Designing a minibinder for an Arf-GAP domain-containing protein

The target is an Arf-GAP domain-containing protein from Mortierellaceae, possibly just one domain of it.

Target sequence: MATRSARTADKTTNDKHTRILKTLLQKPENKFCVDCRKKDPRWASFNIGCFMCIRCSGVHRSMGTHISKVKSVDLDSWTAEQVENMIKWGNGKVNKYWEARLPEANIPNEK

Starting binder: PSAYDIEMFHLGLIVLVKEYVRTIHRLRRLRAPKADERAARRRFVRRLYELYRKFGMSSPEQIEAEEEEEAQ

Here is the predicted structure of the unmutated complex.
Amino acid sequence: MATRSARTADKTTNDKHTRILKTLLQKPENKFCVDCRKKDPRWASFNIGCFMCIRCSGVHRSMGTHISKVKSVDLDSWTAEQVENMIKWGNGKVNKYWEARLPEANIPNEK
Amino acid sequence: PSAYDIEMFHLGLIVLVKEYVRTIHRLRRLRAPKADERAARRRFVRRLYELYRKFGMSSPEQIEAEEEEEAQ
Repeated sequence: MATRSARTADKTTNDKHTRILKTLLQKPENKFCVDCRKKDPRWASFNIGCFMCIRCSGVHRSMGTHISKVKSVDLDSWTAEQVENMIKWGNGKVNKYWEARLPEANIPNEK
Repeated sequence: PSAYDIEMFHLGLIVLVKEYVRTIHRLRRLRAPKADERAARRRFVRRLYELYRKFGMSSPEQIEAEEEEEAQ
């Protein structure tokens, strides 16, 4: 089955993806949890594109898997798309957007 | 949905998620009743539903039904 063909390649590919994620974690903006600033986050929301500590990952999981998709940097398998999204965003970009939008209450309306 | 809609949805999601996580941490620090966390979650889900609808993302009904079932 073609859908399962990547599992052995997944180990080698996942090792590569894990190395990329660990390199991202060395960036200054990713050294601290996106939410509470606890040092050395080891969890991530791969759809949002942020790194977080285990406590904040619990809050993310409680929102529902359709809202924040949480993985461990070290323990879970990562697809190329998921890794690319972490590269695109990261804690710096996420926090810059959040800080620029304080005290916004509205979501962009039609215009 | 267009690339613009996907990007705007993502930005809106960042705001909603960060507001929610901040609220949950505050309530837990204050040892607030669990009802306060449930109320915060209901407001978050409502705003999220509006965000999905606004940008033409995946069916909010399927997401809403799952959240309503869990919330009861």

Every structure and binding outcome here is a computed prediction, with no measured affinity behind it.

Round 1 makes two changes in the binder's first helix, where Val17 rests on target Ile48 and Met63, and Val21 on target Asp35 and Val59. With V17N/V21W, is binding tightened or loosened?

Prediction: Greatly loosened, with no reliable bound arrangement emerging. Polar asparagine may suit the greasy surface badly, or tryptophan may be too bulky, but the pair cannot be separated. The starting binder remains the template, the best design so far.

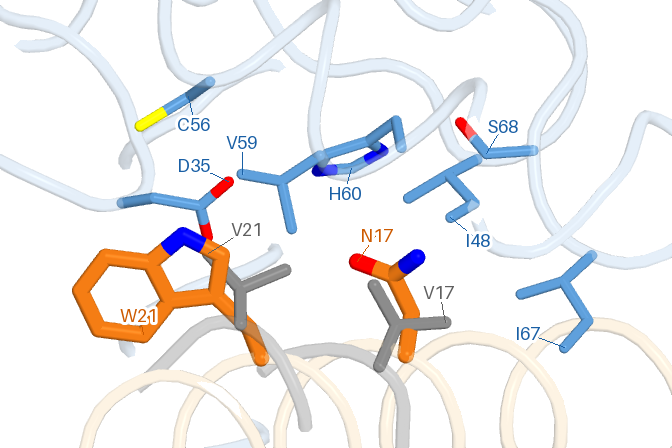
V17N/V21W near target Asp35, Ile48, Val59 and His60, with old side chains gray, new ones orange and target residues blue. Here and below, any dashes link polar atoms that lie close in one sampled model; the text follows the consensus of the predictions, so the two can differ.

In round 2, binder Asp5 has no steady target contact, while Arg41, in the second helix, hydrogen-bonds to the backbone of target Ser62 and Met63 and leans on Met63. Suppose D5N/R41K were present. Would this become a poorer binder?

Prediction: No, a better one, and it becomes the template. Lys41 keeps only the bond to Ser62, and Asn5 stays clear of the target. The contacts do not explain the gain, and neither change can be credited alone.

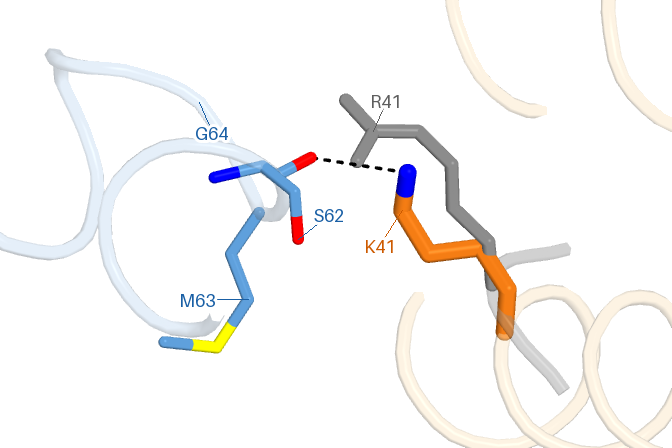
R41K beside target Ser62, Met63 and Gly64.

Round 3 concerns Glu61, a third-helix binder residue without a lasting target contact. If the binder carried E61A, would its binding get stronger?

Prediction: No, it would stay about the same. Alanine makes no contact either, so the charge here seems dispensable. The template stands.

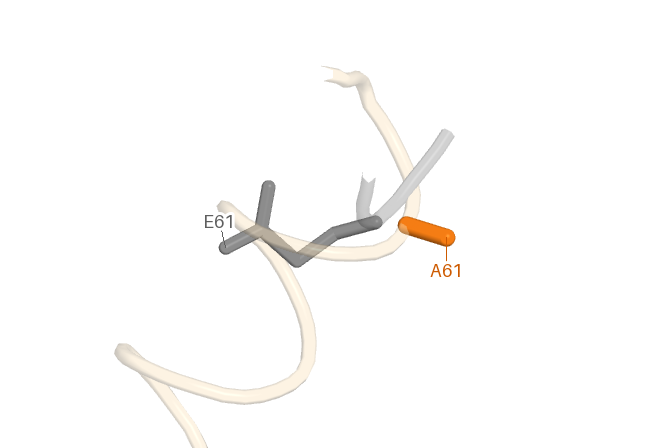
E61A, with no target residue close enough to draw.

Round 4 adds a hydroxyl to binder Phe55, which sits in the second helix without steadily touching the target. With F55Y, is binding tightened or loosened?

Prediction: Seemingly neither. Tyr55 finds no partner, and although binder Ile14 now also meets target Tyr97, the change is not kept.

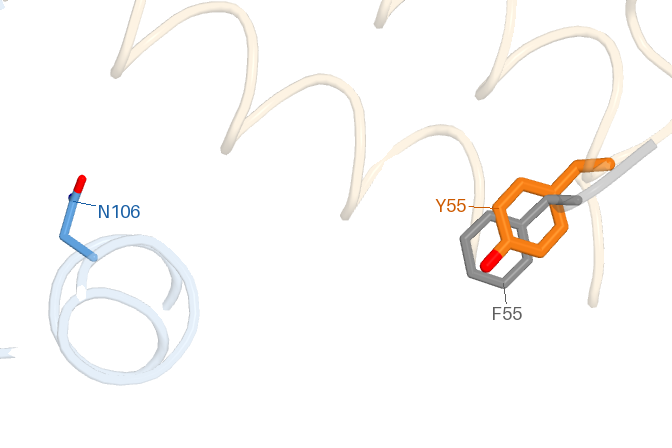
F55Y near target Asn106.

In round 5, binder Met8 lies in the first helix and has no consistent contact with the target. Suppose M8T were present. Would this become a poorer binder?

Prediction: Yes, a poorer one, so the template stays. Thr8 makes no steady contact either, leaving the loss unexplained by the interface. Threonine branches close to the backbone and favors helices less than methionine, which may matter here.

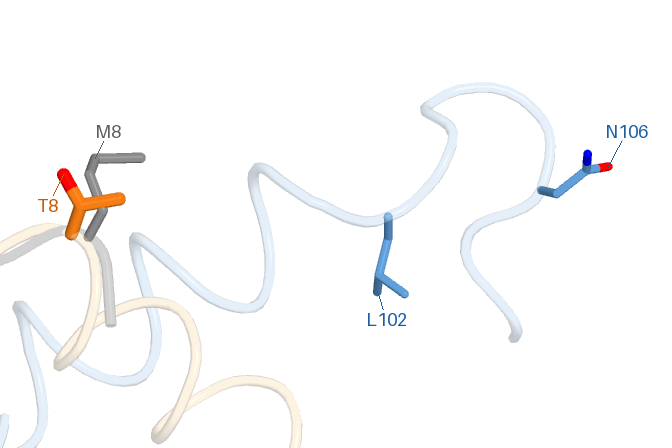
M8T near target Leu102 and Asn106.

Round 6 enlarges binder Tyr20, which lies against target Val59 and Met63. If the binder carried Y20W, would its binding get stronger?

Prediction: No, it would hold roughly steady. Trp20 trades Val59 for target Ile67, and binder Val21 gains target His60 and Met63. Meanwhile binder Lys41 loses its bond to Ser62, and binder Phe44 leaves Met63 and Ile67. Gains and losses plausibly cancel, and Tyr20 stays.

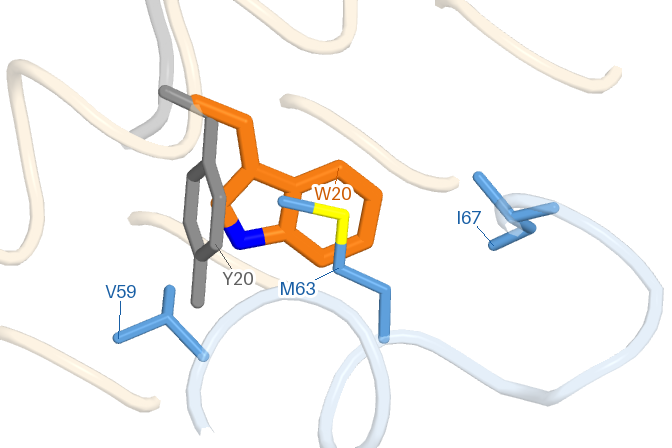
Y20W beside target Val59, Met63 and Ile67.

In round 7, Phe44 of the binder's second helix presses on target Met63 and Ile67. With F44Y, is binding tightened or loosened?

Prediction: Tightened, by the look of it, and this becomes the template. Tyr44 itself only grazes Met63. However, binder Leu13 now reaches target Ile48, binder Leu48 reaches Met63, and binder Tyr20 hydrogen-bonds to target Ser62. The benefit may come from how the neighbors settle around the more polar ring.

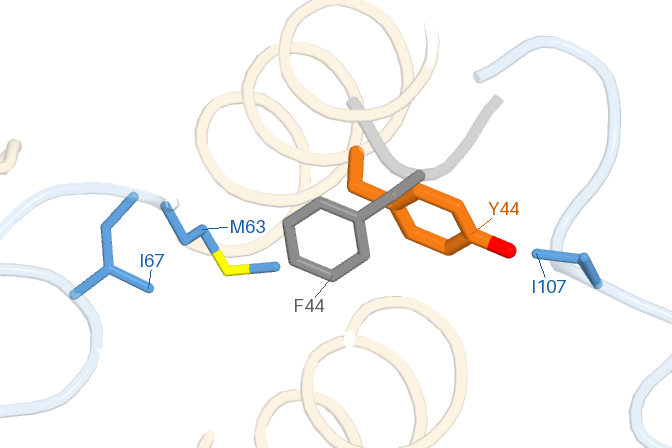
F44Y near target Met63, Ile67 and Ile107.

Round 8 takes binder Thr23, a first-helix residue with no stable target contact. Suppose T23I were present. Would this become a poorer binder?

Prediction: No, about as good as before. Ile23 finds no target surface to cover. Binder Val15 slips off target Arg101 and binder Leu48 off target Met63, apparently at little cost. The change is dropped.

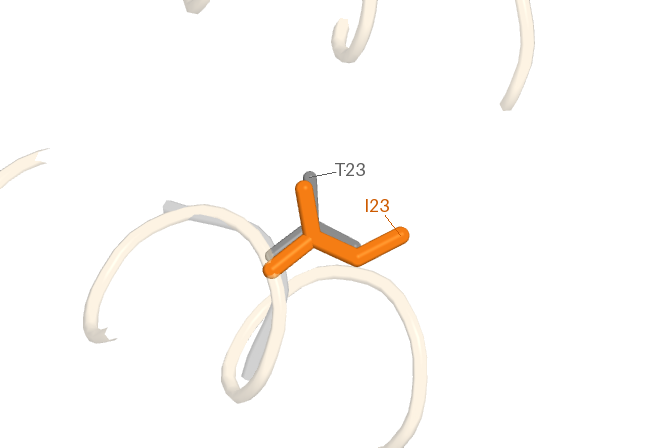
T23I, with no target residue within drawing range.

Round 9 removes the charge of Glu70, in the binder's third helix and off the interface. If the binder carried E70Q, would its binding get stronger?

Prediction: No, it would be much the same. Gln70 also stays off the target, which probably explains the indifference. The template is unchanged.

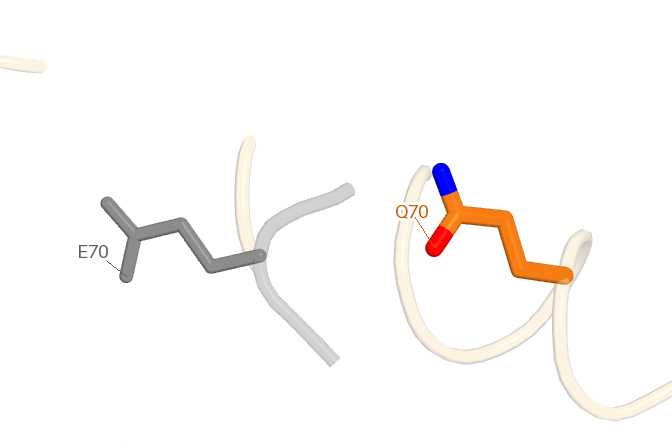
E70Q, with the old binder laid onto the new pose and no target residue near enough to draw.

Round 10 reverses the charge of binder Glu64, which just brushes target His66 from the third helix. With E64R, is binding tightened or loosened?

Prediction: Neither, it seems. Arg64 has no steady contact, suggesting that the light touch contributed little. Glu64 is retained.

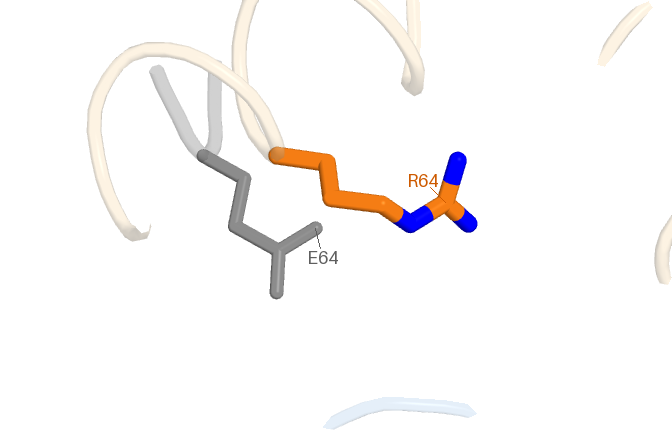
E64R, with the old binder overlaid on the new pose and no target residue in range.

In round 11, binder His10 hydrogen-bonds to the backbone of target Ile48 and nestles against Ile48 and Trp89. Binder Lys41 bonds to the backbone of target Ser62 and touches Ser62 and Met63. Suppose H10M/K41W were present. Would this become a poorer binder?

Prediction: Yes, a far poorer one, with no dependable docked structure, and the pair is discarded. Methionine cannot donate histidine's hydrogen bond, and tryptophan lacks lysine's flexible, charged tip. Either or both could be responsible.

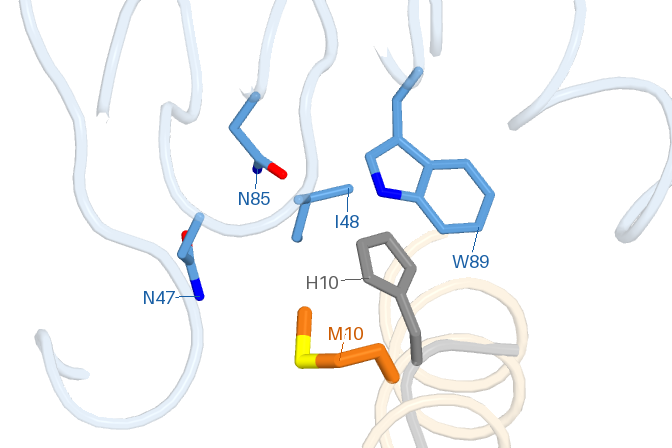
H10M beside target Asn47, Ile48, Asn85 and Trp89.

Round 12 returns to binder Val21, on target Asp35 and Val59, along with binder Arg22, which lies on target Trp98. If the binder carried V21H/R22L, would its binding get stronger?

Prediction: No, it would weaken sharply, so the template stands. Both new residues keep the old partners, but the binder shifts. Its His10 gains a hydrogen bond to target Trp89 and its Leu48 reaches target His66, while its Tyr20 loses target Val59 and Ser62 and its His25 loses target Cys56. Crowding at position 21 would fit both this round and round 1, though neither isolates it.

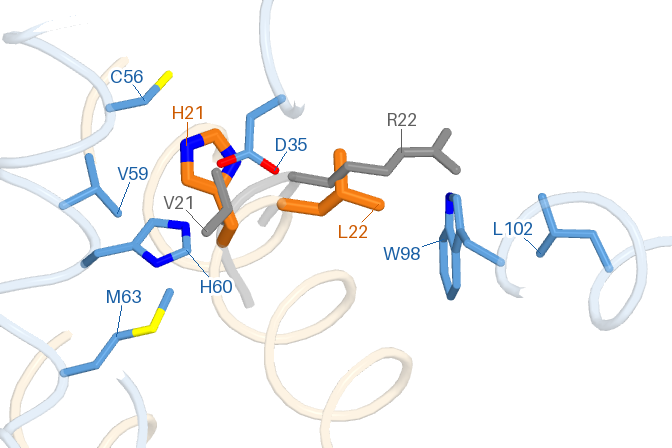
V21H/R22L near target Asp35, Val59, His60 and Trp98.

Round 13 swaps binder Ile24, which sits on target Val59, for its isomer. With I24L, is binding tightened or loosened?

Prediction: Loosened, and by a lot, so Ile24 stays. Leu24 still touches Val59, but binder Tyr20 loses that residue, and both Tyr20 and binder Lys41 lose their hydrogen bonds to target Ser62. Isoleucine's branching probably helps hold these neighbors in place, a job that hydrophobicity alone cannot do.

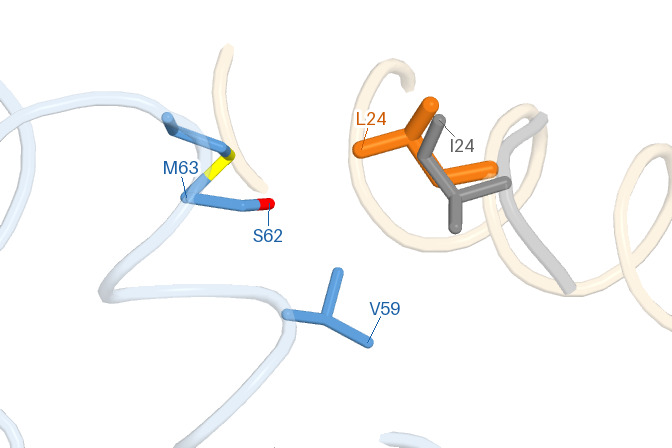
I24L beside target Val59, Ser62 and Met63.

In round 14, binder Ile14 is tucked against target Trp89 and Val94. Suppose I14E were present. Would this become a poorer binder?

Prediction: Yes, much poorer, and the change is rejected. Glu14 touches Val94 and target Ile48 but leaves Trp89. Binder Lys18 loses its salt bridge to target Asp35, while binder Val15 and Arg22 come off target Arg101 and Trp98, respectively. Burying a charge among nonpolar side chains is costly and likely unsettles this stretch of helix.

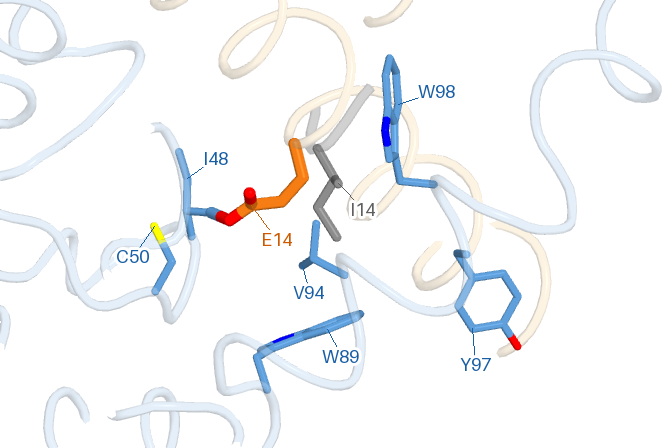
I14E among target Ile48, Trp89, Val94, Tyr97 and Trp98.

Round 15 alters binder Leu13, which touches target Ile48, and binder Pro60, off the interface in the third helix. If the binder carried L13M/P60G, would its binding get stronger?

Prediction: No, it would barely differ. Met13 covers Ile48 too, as suits another nonpolar chain, and Gly60 contacts nothing steadily. Binder Val21 gains target His60 while binder Leu48 loses target Met63. Neither change is carried forward.

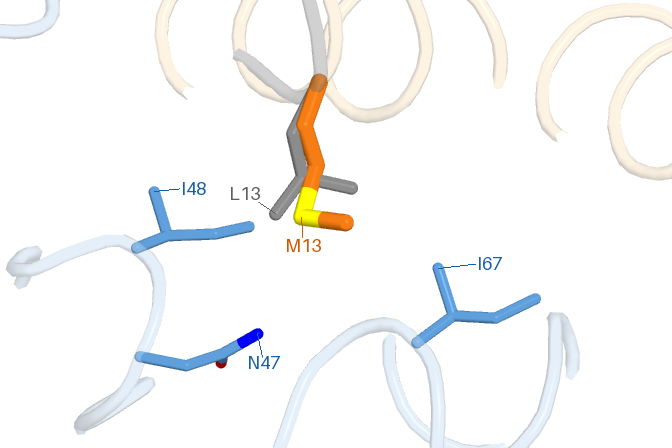
L13M beside target Asn47, Ile48 and Ile67.

In round 16, Leu48 of the binder's second helix rests on target Met63 and Ile67. With L48F, is binding tightened or loosened?

Prediction: Tightened, it appears, making this the template. Phe48 keeps Ile67 and leaves Met63, which binder Leu16 now covers. Binder Val21 gains target His60, and binder Tyr49 hydrogen-bonds to target His66. The larger ring may seat both helices better against this part of the target.

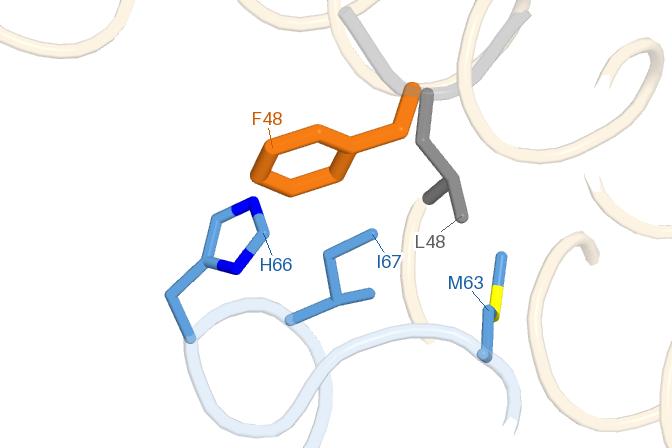
L48F beside target Met63, His66 and Ile67.

The best design overall carries D5N/R41K/F44Y/L48F. It is predicted to bind far better than the starting binder, with a confidently modelled interface.

Final binder: PSAYNIEMFHLGLIVLVKEYVRTIHRLRRLRAPKADERAAKRRYVRRFYELYRKFGMSSPEQIEAEEEEEAQ

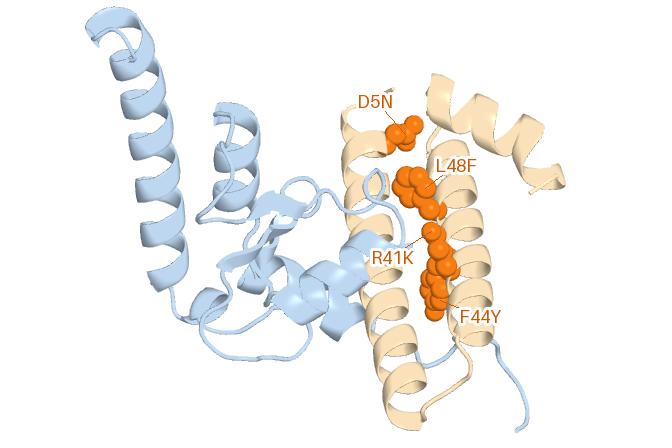
The final complex, with the target pale blue, the binder pale orange and side chains that differ from the start as orange spheres.

The predictions favor a binder whose first helix lays nonpolar side chains along the target: Leu11 and Ile14 at target Trp89, Val15 at Trp98, Leu13 and Val17 at Ile48, and Val21 and Ile24 at Val59. Polar contacts flank this strip, joining binder Glu7 to target Lys88, His10 to the target's Ile48 backbone, Lys18 to target Asp35 and Asn95, and Tyr20 to target Ser62. Several of these positions were never varied, so their importance is inferred from the models alone.

On the binder's second helix, the predictions favor tyrosine at 44 and phenylalanine at 48, with Lys41 bonding to target Ser62 and Tyr49 to target His66. They argue against a negative charge at binder position 14, leucine at 24 and threonine at 8. More tentatively, since the evidence comes from paired changes, they favor small nonpolar residues at 17 and 21, the original arginine at 22, and hydrogen-bond donors at 10 and 41. The changes tried in the third helix offer no predicted gain.